Researcher: The target is a nucleoside diphosphate kinase regulator from Alphaproteobacteria, possibly just one domain of it: MMNTQNQNPKNTEDPPVLLDATQMERLYGMAESLSVREPDVAEQLLNELNRAAVVAPGDLPHGVVTIGSSVTYFDETSQSEKTVTVVLPTDANIASQRISVLTPIGAALIGLAEGSAINWQTRNGEVRKLTITRVSPPGSDQV

The starting design is an antibody Fv: VH: QVQLKQSDAELVKPGASVKISCKASGYSTIYYQIHWVKQKPEQGLDWIGYIRLRSGKAKYNEKFKDKVTLTADKSSSTASMHLNSLTSEDSAVYFCKRENNYYFYWGQGTTLTVSS VL: DILMTQSHKFMSTSVGDRVSITCKASQDIINPPAWYQQKPGRSPKVLIYSASNRYTGVPDRFTGSGSGTDFTLTISNVQSEDLTDYFCQQKNGFLSTFGVGTKLELK

Here is the predicted structure of the unmutated complex.
């Protein structure tokens, strides 16, 4: 399926995943430490990280989801739009739409650009299609 | 860019063991998941398994779990495939590969000939 | 696991023709397949990924299509260098499966 930094890449089914080296090392280490307690989550995250192209710190294009990004996406199954902030597990708060990068949806979003469409599988086995419509960079509170 | 360089062709006797290596070069190679594939002459491709270079953790196709052991040396970015108890059925070209959404890299292949 | 069936091991064609190579998955797949070309003595080379995305540098005469269980590689205006082997591949999580291949030959 279907799937540059083009603001409007439509119907991309398997979009590029980009991480800088700092984010990659952080996420990889977290996934490995989780592997004993949550082995299925750890393996899913490691497979998503394996899909990534790694760039030097500072070379990550604008509009790519990273830790602290606010992501607006359209869920084609529910026909609804959601906005979440992808964060480290310690900063997660569902009530304020701050989701951990270690959740299935957080892992699926990391490294994707605006306009990307992805399929992901819920724990019930349902396949959903999500389109990222906006990525806002980490705010000043991310420093 | 990523390059995968495999060790040279091997001619070995039945019952022996062999090691086929795959050296990755490029940026941030320690995060690579190196897959191995077998191709017998005039036949398709059989997926053997993969190994993560950083951790040395491997997963195997059940078909190959008793024939193959995968290892990694992250300091040299080298994955190795060890085949034991060789028979003529092990004669094949073996490929290592790495892929993601941008790159579909294959090693050049290593021909293994098992002959008495 | 998921079987990838290429129904024709051999297909005959002529230079300039249009040919379609098929691959059928034994069940619905989440990660749409890739298509590879392999010339004798060479490593496989990706042509199409995610069912329909042409890889960088691949001529536009190669197109991929399909969904669900049925996938097609179409070669329009076949060239002499296209007369070689083609494989489909799917991945289900960590596991990978290849079709047996289709050899495209001169009629």
């Amino acid at each position: 399926m279907m799937n540059t930094q083009n603001q409007n890449p439509k119907n991309t089914e398997d979009p590029p995943v980009l991480l800088d080296a700092t984010q990659m090392e952080r996420l990889y280490g977290m996934a490995e430490s989780l592997s004993v307690r949550e082995p299925d989550v750890a393996e899913q995250l490691l497979n998503e990280l394996n899909r990534a192209a790694v760039v030097a710190p500072g070379d990550l294009p604008h509009g790519v989801v990273t830790i602290g990004s606010s992501v607006t996406y359209f869920d084609e199954t529910s026909q609804s739009e959601k906005t979440v902030t992808v964060v480290l597990p310690t900063d997660a708060n569902i009530a304020s739409q701050r989701i951990s990068v270690l959740t299935p949806i957080g892992a699926a979003l990391i490294g994707l650009a605006e306009g990307s469409a992805i399929n992901w599988q819920t724990r019930n086995g349902e396949v959903r299609k999500l389109t990222i419509t906006r990525v806002s960079p980490p705010g000043s509170d991310q420093v | 860019q990523v390059q995968l360089k495999q060790s040279d062709a091997e001619l070995v006797k039945p019952g022996a063991s062999v090691k086929i290596s795959c050296k990755a070069s490029g940026y941030s190679t320690i995060y690579y998941q190196i897959h191995w594939v077998k191709q017998k002459p005039e036949q398709g491709l059989d997926w053997i398994g993969y190994i993560r270079l950083r951790s040395g953790k491997a997963k195997y196709n059940e078909k190959f779990k008793d024939k193959v052991t995968l290892t990694a040396d992250k300091s040299s970015s080298t994955a190795s495939m060890h085949l034991n108890s060789l028979t003529s059925e092990d004669s094949a070209v073996y490929f290592c590969k790495r892929e993601n959404n941008y790159y579909f890299y294959w090693g050049q292949g290593t021909t293994l000939t098992v002959s008495s | 696991d998921i079987l990838m069936t290429q129904s024709h091991k051999f297909m005959s064609t002529s230079v300039g023709d249009r040919v379609s190579i098929t691959c059928k998955a034994s069940q619905d797949i989440i990660n749409p397949p890739a298509w590879y070309q392999q010339k004798p003595g060479r490593s496989p080379k990706v042509l199409i990924y995610s069912a329909s995305n042409r890889y960088t540098g691949v001529p536009d005469r190669f197109t991929g299509s399909g969904s669900g269980t049925d996938f097609t590689l179409t070669i329009s205006n076949v060239q002499s260098e296209d007369l070689t082997d083609y494989f489909c591949q799917q991945k289900n999580g960590f596991l990978s499966t290849f079709g047996v291949g289709t050899k495209l030959e001169l009629k």

How does it sit?

Modeller: Mostly on its heavy chain. I mark binder residues HC or LC, numbered sequentially along each chain; unmarked residues are the target's. In CDR-H1, HC Tyr27 and HC Ser28 lie against the strand around Val54, HC Tyr31 rests on helical Met24, Glu25 and Tyr28, and HC Gln33 meets Asn50. In CDR-H2, HC Arg52 pairs with Glu43, and HC Arg54 with Glu25 and Glu32. CDR-H3 reaches Asn50, Arg51 and Pro16, while the light chain touches Asp14 and Gln121.

The structures, and every verdict on whether binding rises, falls or holds, are computed rather than measured. Each mutant is compared with the reference, the best design so far.

Researcher: Label the HC Arg52→Tyr + HC Tyr102→Ala mutant as a gain, a loss or neutral for binding.

Modeller: A large predicted loss. In the reference, HC Arg52 forms a salt bridge with Glu43, hydrogen-bonds to Asn47 and leans on Leu46, while HC Tyr102 in CDR-H3 covers Pro16. Tyrosine lacks the charge and alanine the ring, but the mutant has no reliable placement, so I cannot divide the blame.

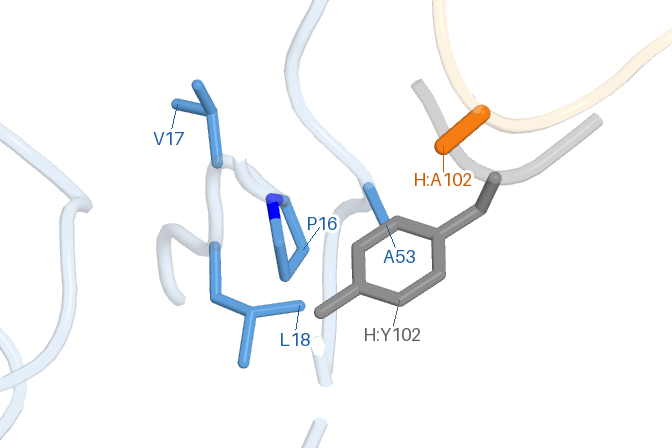
HC Tyr102→Ala near target Pro16, Val17, Leu18 and Ala53, with the mutant laid onto the earlier pose, the old side chain gray, the new one orange and target residues blue. These views use one predicted model apiece and draw its polar contacts as dashes; the text counts only contacts that most of the models share.

Researcher: I'm tempted to drop LC Ser50→Lys from the panel. Would that mean missing a better binder?

Modeller: No, it is predicted to bind about the same. The CDR-L2 serine hydrogen-bonds to Asp14. Lysine might seem suited to this acidic stretch, yet it only grazes Glu13 and Asp14. The binder shifts, and HC Tyr27 leaves Ala21.

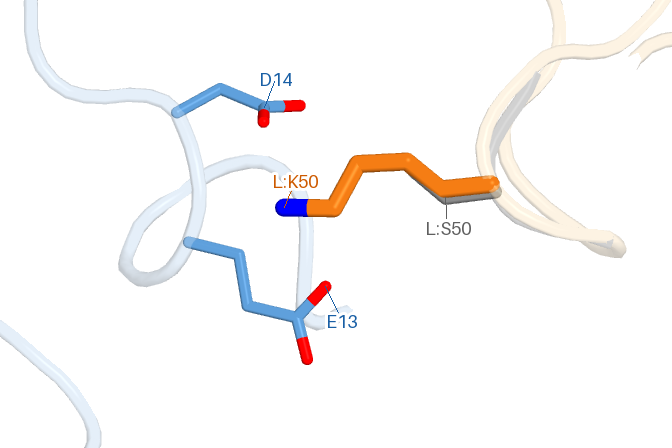
LC Ser50→Lys beside target Glu13 and Asp14, with the old binder laid onto the new pose.

Researcher: Statement: LC Ser50→Arg would impair recognition of the target. True?

Modeller: Not true; predicted recognition stays steady. Arginine lies against Asp14 and hydrogen-bonds to its backbone, while the shifted pose costs HC Arg52 its bond to Asn47. Neither positive residue forms a salt bridge here, which may be why neither helps.

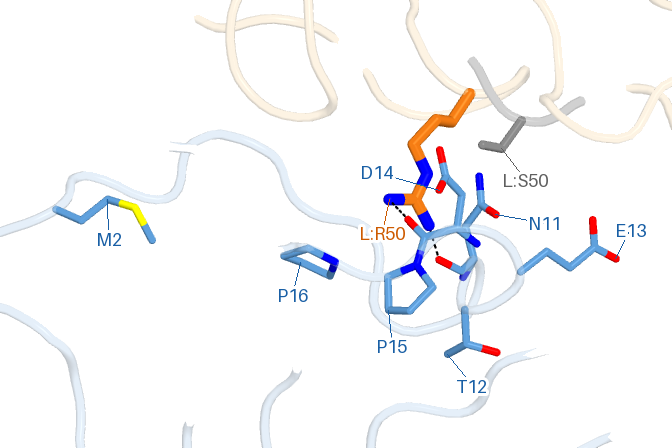
LC Ser50→Arg beside the target stretch from Asn11 to Pro16.

Researcher: How is the thermodynamic favourability of binding affected by HC Ser28→Ala?

Modeller: It is predicted to go up, and this mutant becomes the reference. Both residues touch Val54, but alanine offers that greasy side chain a methyl group without a hydroxyl to satisfy. The pose also adjusts, bringing HC Tyr32 against Asn50 and into hydrogen bonds with the backbone of Ala52 and Val54. The benefit may come through that neighbour.

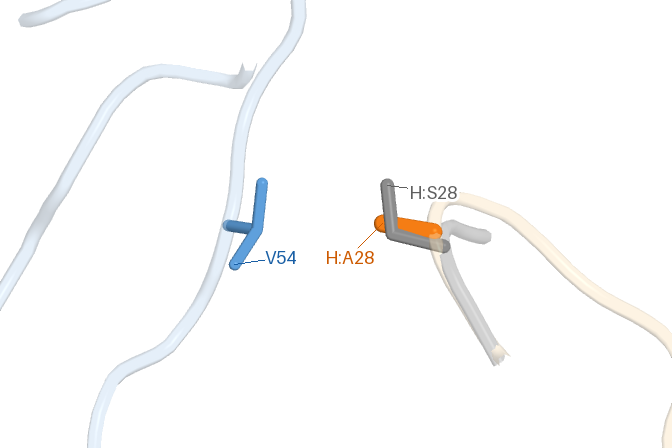
HC Ser28→Ala beside target Val54.

Researcher: Gain, loss or neutral for HC Tyr31→Asp + HC Ser55→Thr?

Modeller: A large loss in the prediction. HC Tyr31 spreads over Met24, Glu25 and Tyr28 and hydrogen-bonds to Glu25, whereas HC Ser55 in CDR-H2 only brushes Tyr28 and Glu32. No dependable pose emerges for the mutant. I suspect the aspartate, which removes the ring and brings negative charge near Glu25, but it is not tested alone.

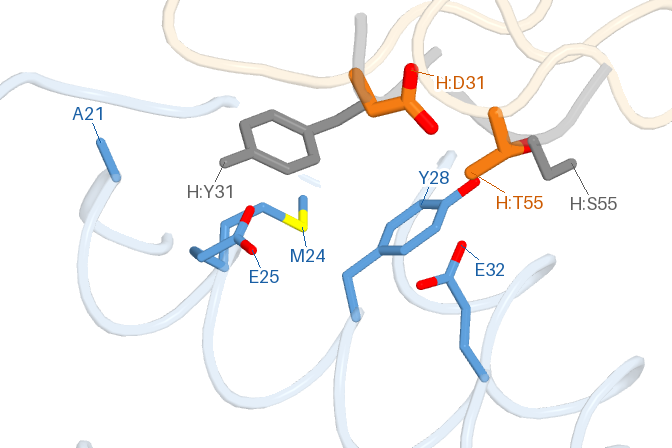
HC Tyr31→Asp + HC Ser55→Thr near target Met24, Glu25, Tyr28 and Glu32, with the mutant laid onto the earlier pose.

Researcher: If I drop HC Gln33→Lys + HC Leu53→Pro, do I miss a better binder?

Modeller: Yes, keep it; it is predicted to bind better and becomes the reference. Lysine retains glutamine's contact and backbone hydrogen bond with Asn50, though not its bond to Asn47. HC position 53 stays clear of the target either way. As the pose moves, HC Lys57 replaces HC Arg54 as Glu32's partner, HC Tyr32 trades its packing against Val54 for Ala52, and HC Tyr102 reaches Asp14. Extra positive charge may suit this acidic face, or proline may stiffen CDR-H2; the contacts don't decide.

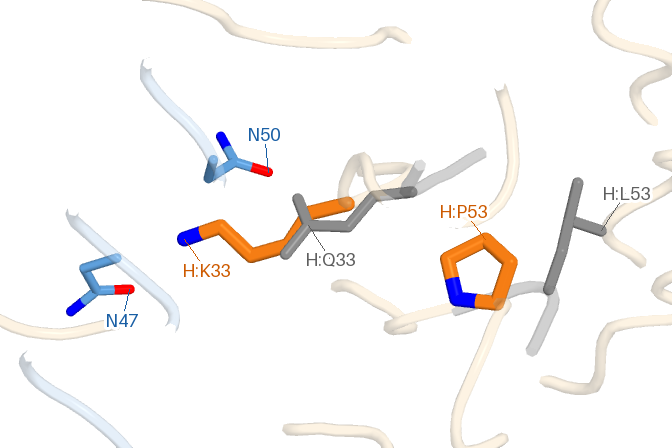
HC Gln33→Lys + HC Leu53→Pro, shown with target Asn47 and Asn50.

Researcher: Statement: HC Tyr31→Met + HC Arg52→Lys would impair recognition. True?

Modeller: True, predicted recognition is severely impaired, and the mutant's position is uncertain. Methionine is hydrophobic but lacks tyrosine's flat ring and its hydroxyl for Glu25. Lysine keeps the charge but lacks the broad guanidinium with which arginine bridges Glu43 and Asn47. Either could matter.

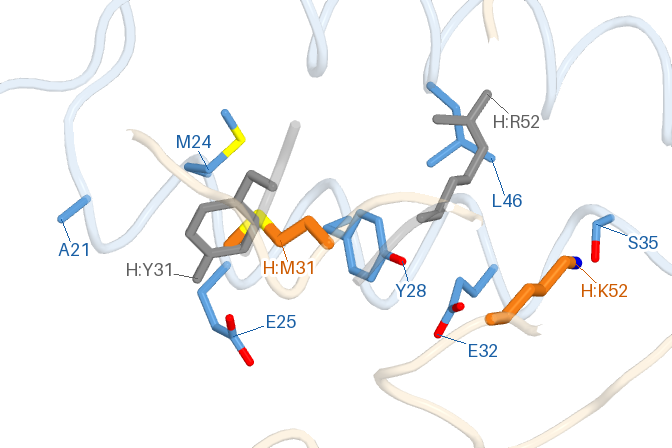
HC Tyr31→Met + HC Arg52→Lys near target Met24, Glu25, Tyr28 and Leu46.

Researcher: What does HC Tyr32→Gln do to the favourability of binding?

Modeller: It is essentially unaffected in the prediction. Tyrosine rests on Asn50 and Ala52 and bonds to the backbone of Ala52 and Val54; glutamine just skims Asn50 and Ala52. CDR-H3 appears to compensate. HC Asn100 moves a backbone-directed bond from Arg51 to Ala52, and HC Asn101 bonds to the backbone of Pro15 and Arg51, although HC Tyr102 leaves Asp14 and Pro15.

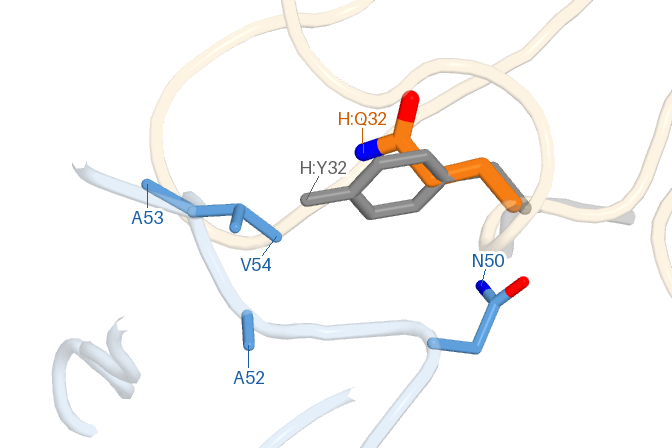
HC Tyr32→Gln beside target Asn50, Ala52, Ala53 and Val54.

Researcher: Label HC Tyr27→Phe + HC Tyr103→His as gain, loss or neutral.

Modeller: Neutral, as modelled. Phenylalanine covers the same Ala21, Val54, Val55 and Ala56, so this hydrophobic patch seems not to need the hydroxyl. HC Tyr103 in CDR-H3 scarcely reaches Thr4, and histidine makes no lasting contact.

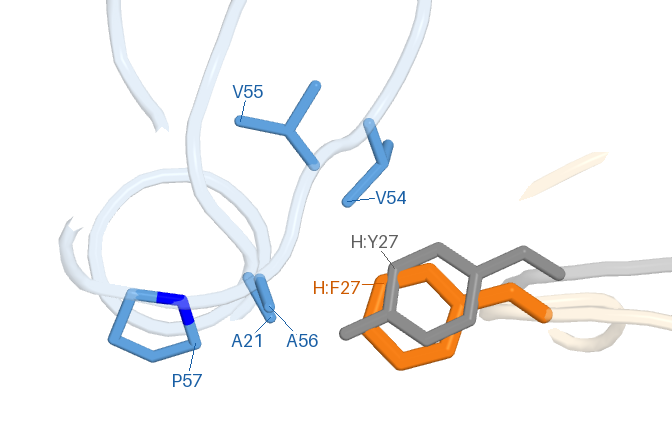
HC Tyr27→Phe beside target Ala21, Val54, Val55, Ala56 and Pro57.

Researcher: Would dropping HC Ala28→Ser + HC Lys33→Gln mean missing a better binder?

Modeller: No, drop it; predicted binding declines. These reversions keep the contacts with Val54 and Asn50, but the pose shifts and HC Asn100 loses its bond to the Arg51 backbone. Since HC Pro53 remains, proline alone evidently cannot sustain the gains. The two reversions' shares are unresolved.

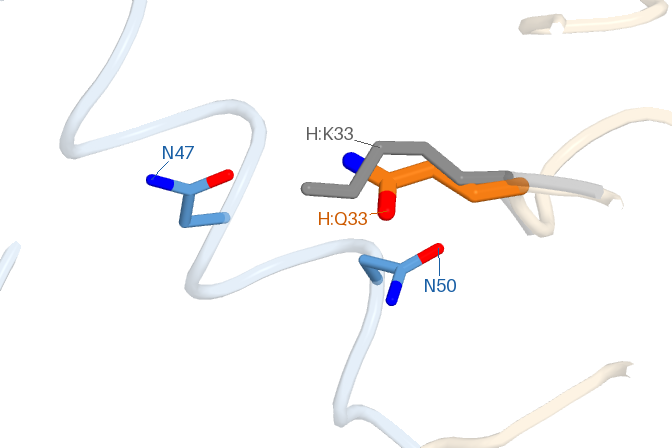
HC Lys33→Gln beside target Asn47 and Asn50.

Researcher: Statement: HC Tyr32→Arg + HC Lys33→Gln would impair recognition. True?

Modeller: True, according to the prediction. Arginine bonds to the backbone of Asn50 and Ala52 but lacks tyrosine's packing and its bond to Val54. Glutamine keeps Asn50 and regains Asn47. Elsewhere, HC Arg54 and HC Ser55 engage Glu32 and HC Asn101 bonds to Arg51, while HC Lys57 releases Glu32 and Ser35 and HC Tyr27 leaves Ala21. This decline and the previous one both remove HC Lys33, which hints at its value without isolating it.

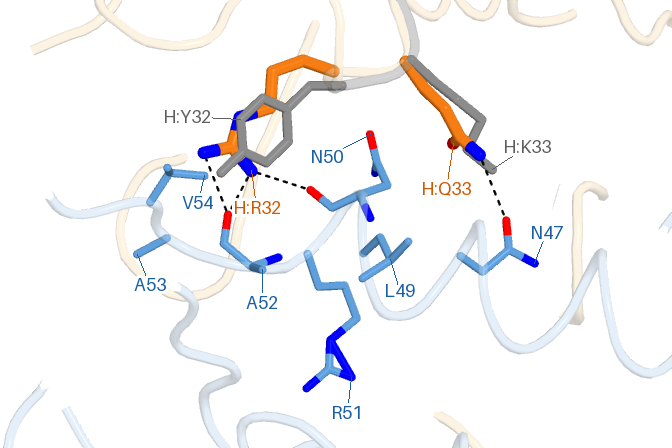
HC Tyr32→Arg + HC Lys33→Gln beside target Asn47, Asn50, Ala52 and Val54.

Researcher: How does the favourability of binding respond to HC Tyr31→His + HC Asn100→Gly?

Modeller: It goes down sharply in the prediction. Histidine still meets Met24 and Tyr28 but loses Glu25. Glycine gives up asparagine's contact with Arg51 and its bonds to the backbone of Asn50 and Arg51. HC Tyr27 also slips off Val55, and HC Tyr32 loosens from Ala52 and Val54. Weakening separate anchors together probably explains the size of the fall.

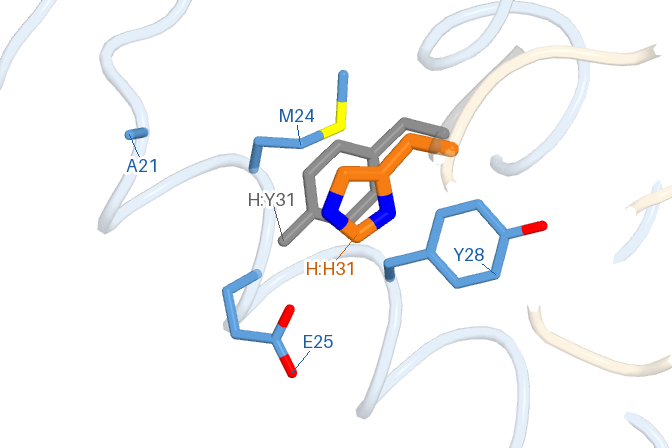
HC Tyr31→His beside target Ala21, Met24, Glu25 and Tyr28.

Researcher: Is HC Tyr31→Phe + HC Tyr103→His a gain, a loss or neutral?

Modeller: A predicted loss. Phenylalanine preserves the packing against Met24, Glu25 and Tyr28 but cannot hydrogen-bond to Glu25. HC His103 again makes no lasting contact, Glu32 passes from HC Lys57 to HC Arg54, and HC Tyr102 leaves Asp14. That histidine was tolerated alongside HC Phe27, so I infer that the missing hydroxyl at HC position 31 is the likelier cause.

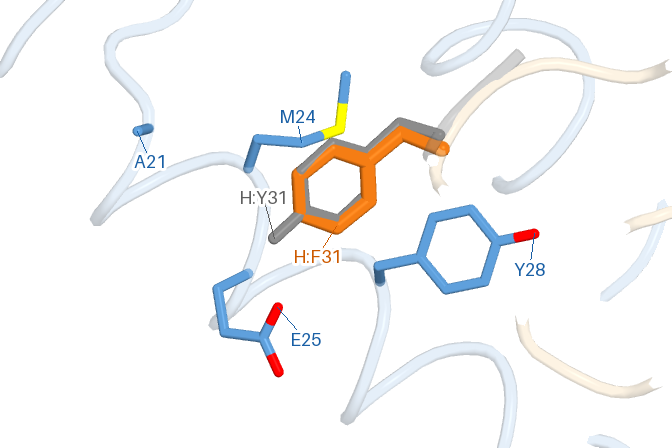
HC Tyr31→Phe beside target Ala21, Met24, Glu25 and Tyr28.

Researcher: I'm tempted to drop HC Tyr32→Asp + HC Arg54→His. Would I miss a better binder?

Modeller: No; predicted binding falls steeply, with no trustworthy pose. HC Arg54 pairs with Glu25 and lies against Tyr28, a role that shorter, mostly neutral histidine is unlikely to fill. Aspartate would put negative charge near the backbone carbonyls around Ala52. Both explanations are plausible and unproven.

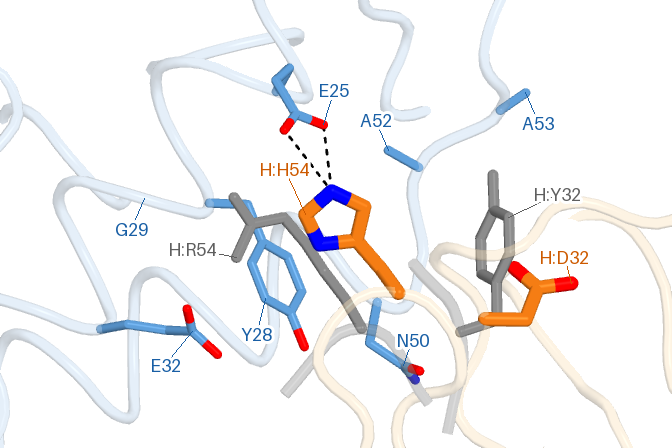
HC Tyr32→Asp + HC Arg54→His near target Glu25, Tyr28, Glu32, Asn50 and Ala52.

Researcher: Statement: HC Tyr103→Glu + LC Asp28→Asn would impair recognition. True?

Modeller: Not true; recognition is predicted to improve, making this the reference. HC position 103 exchanges a glancing contact with Thr4 for one with Ala53, and LC position 28 in CDR-L1 stays off the target, so direct contacts don't explain the gain. In the shifted pose, HC Tyr32 settles against Val54 and HC Arg54 takes Glu32 from HC Lys57, while HC Tyr27 leaves Ala21 and Ala56.

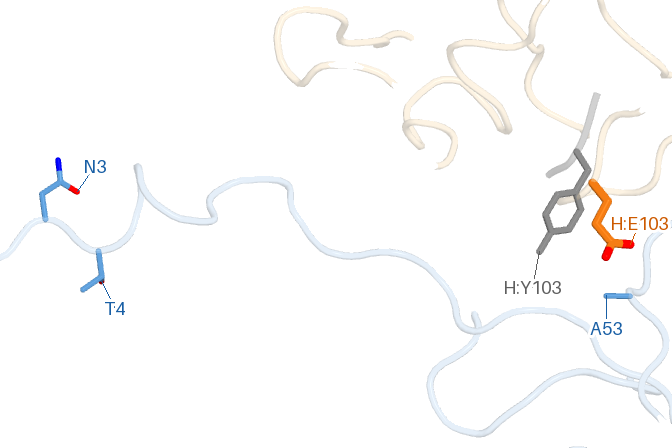
HC Tyr103→Glu near target Asn3, Thr4 and Ala53.

Researcher: How is the favourability of binding affected by HC Tyr32→Met + HC Ser55→Thr?

Modeller: It is predicted to go down. Methionine only brushes Asn50, giving up tyrosine's contact with Val54 and its bond to the Ala52 backbone. Threonine sits more firmly than serine against Glu32 and reaches Tyr28, and HC Tyr27 regains Ala56. However, HC Lys33 and HC Asn100 lose the bonds they hold in this reference, to Asn47 and Ala52, and HC Arg54 packs less against Glu32. Glutamine was tolerated at HC position 32, so the difference may be that CDR-H3 fails to compensate here.

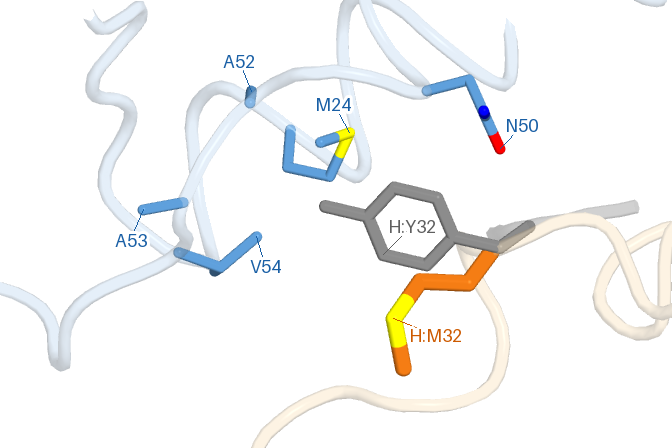
HC Tyr32→Met beside target Asn50, Ala52, Ala53 and Val54.

Researcher: Label HC Tyr50→Gly + HC Asn101→Asp as gain, loss or neutral.

Modeller: Neutral in the prediction. Glycine forfeits the CDR-H2 tyrosine's hydrogen bond to Glu43. Aspartate keeps asparagine's packing and backbone bond with Arg51 and adds a salt bridge to it. HC Lys57 picks up Glu43, while HC Lys33 loses Asn47. These changes may simply cancel.

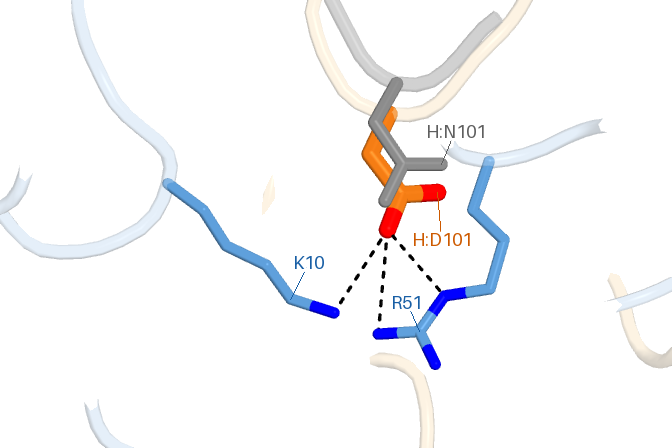
HC Asn101→Asp near target Lys10 and Arg51.

Researcher: Which design comes out best overall?

Modeller: The one carrying HC Ser28→Ala + HC Gln33→Lys + HC Leu53→Pro + HC Tyr103→Glu + LC Asp28→Asn. It is predicted to bind far better than the start, with a confidently modelled interface.

Its sequence is: VH: QVQLKQSDAELVKPGASVKISCKASGYATIYYKIHWVKQKPEQGLDWIGYIRPRSGKAKYNEKFKDKVTLTADKSSSTASMHLNSLTSEDSAVYFCKRENNYEFYWGQGTTLTVSS VL: DILMTQSHKFMSTSVGDRVSITCKASQNIINPPAWYQQKPGRSPKVLIYSASNRYTGVPDRFTGSGSGTDFTLTISNVQSEDLTDYFCQQKNGFLSTFGVGTKLELK

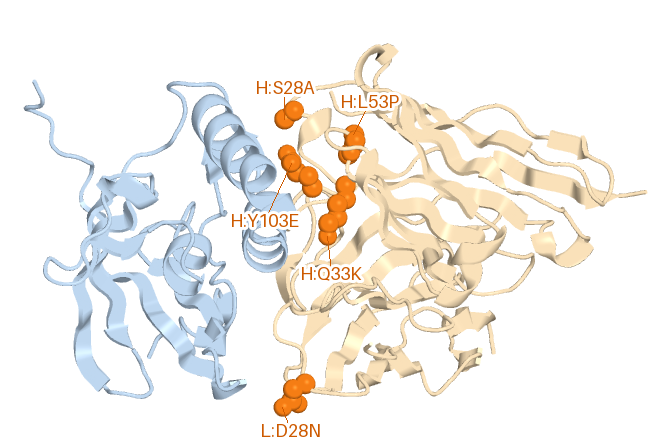
The final complex, with the target pale blue, the binder pale orange and side chains that differ from the start as orange spheres.

Researcher: What does this target want from a binder?

Modeller: The predictions favour a heavy-chain grip on its helices and the adjoining strand. The Val54 patch suits an aromatic ring at HC position 27 and a small nonpolar alanine at HC position 28. Met24, Glu25 and Tyr28 suit HC Tyr31, apparently for both ring and hydroxyl. The acidic helical surface suits HC Arg52 at Glu43 and HC Arg54 at Glu25 and Glu32, with HC Lys33 beside Asn47 and Asn50. The backbone from Asn50 to Ala52 takes hydrogen bonds from HC Tyr32, HC Asn100 and HC Asn101, while HC Tyr102 covers Pro16 and Val17.

They disfavour replacing HC Tyr31, HC Arg52 or HC Arg54, or putting aspartate at HC position 31 or 32, though all that evidence comes from paired mutations. Positive charge at LC position 50 brings no predicted benefit, and a new salt bridge need not help when other bonds are lost along with it.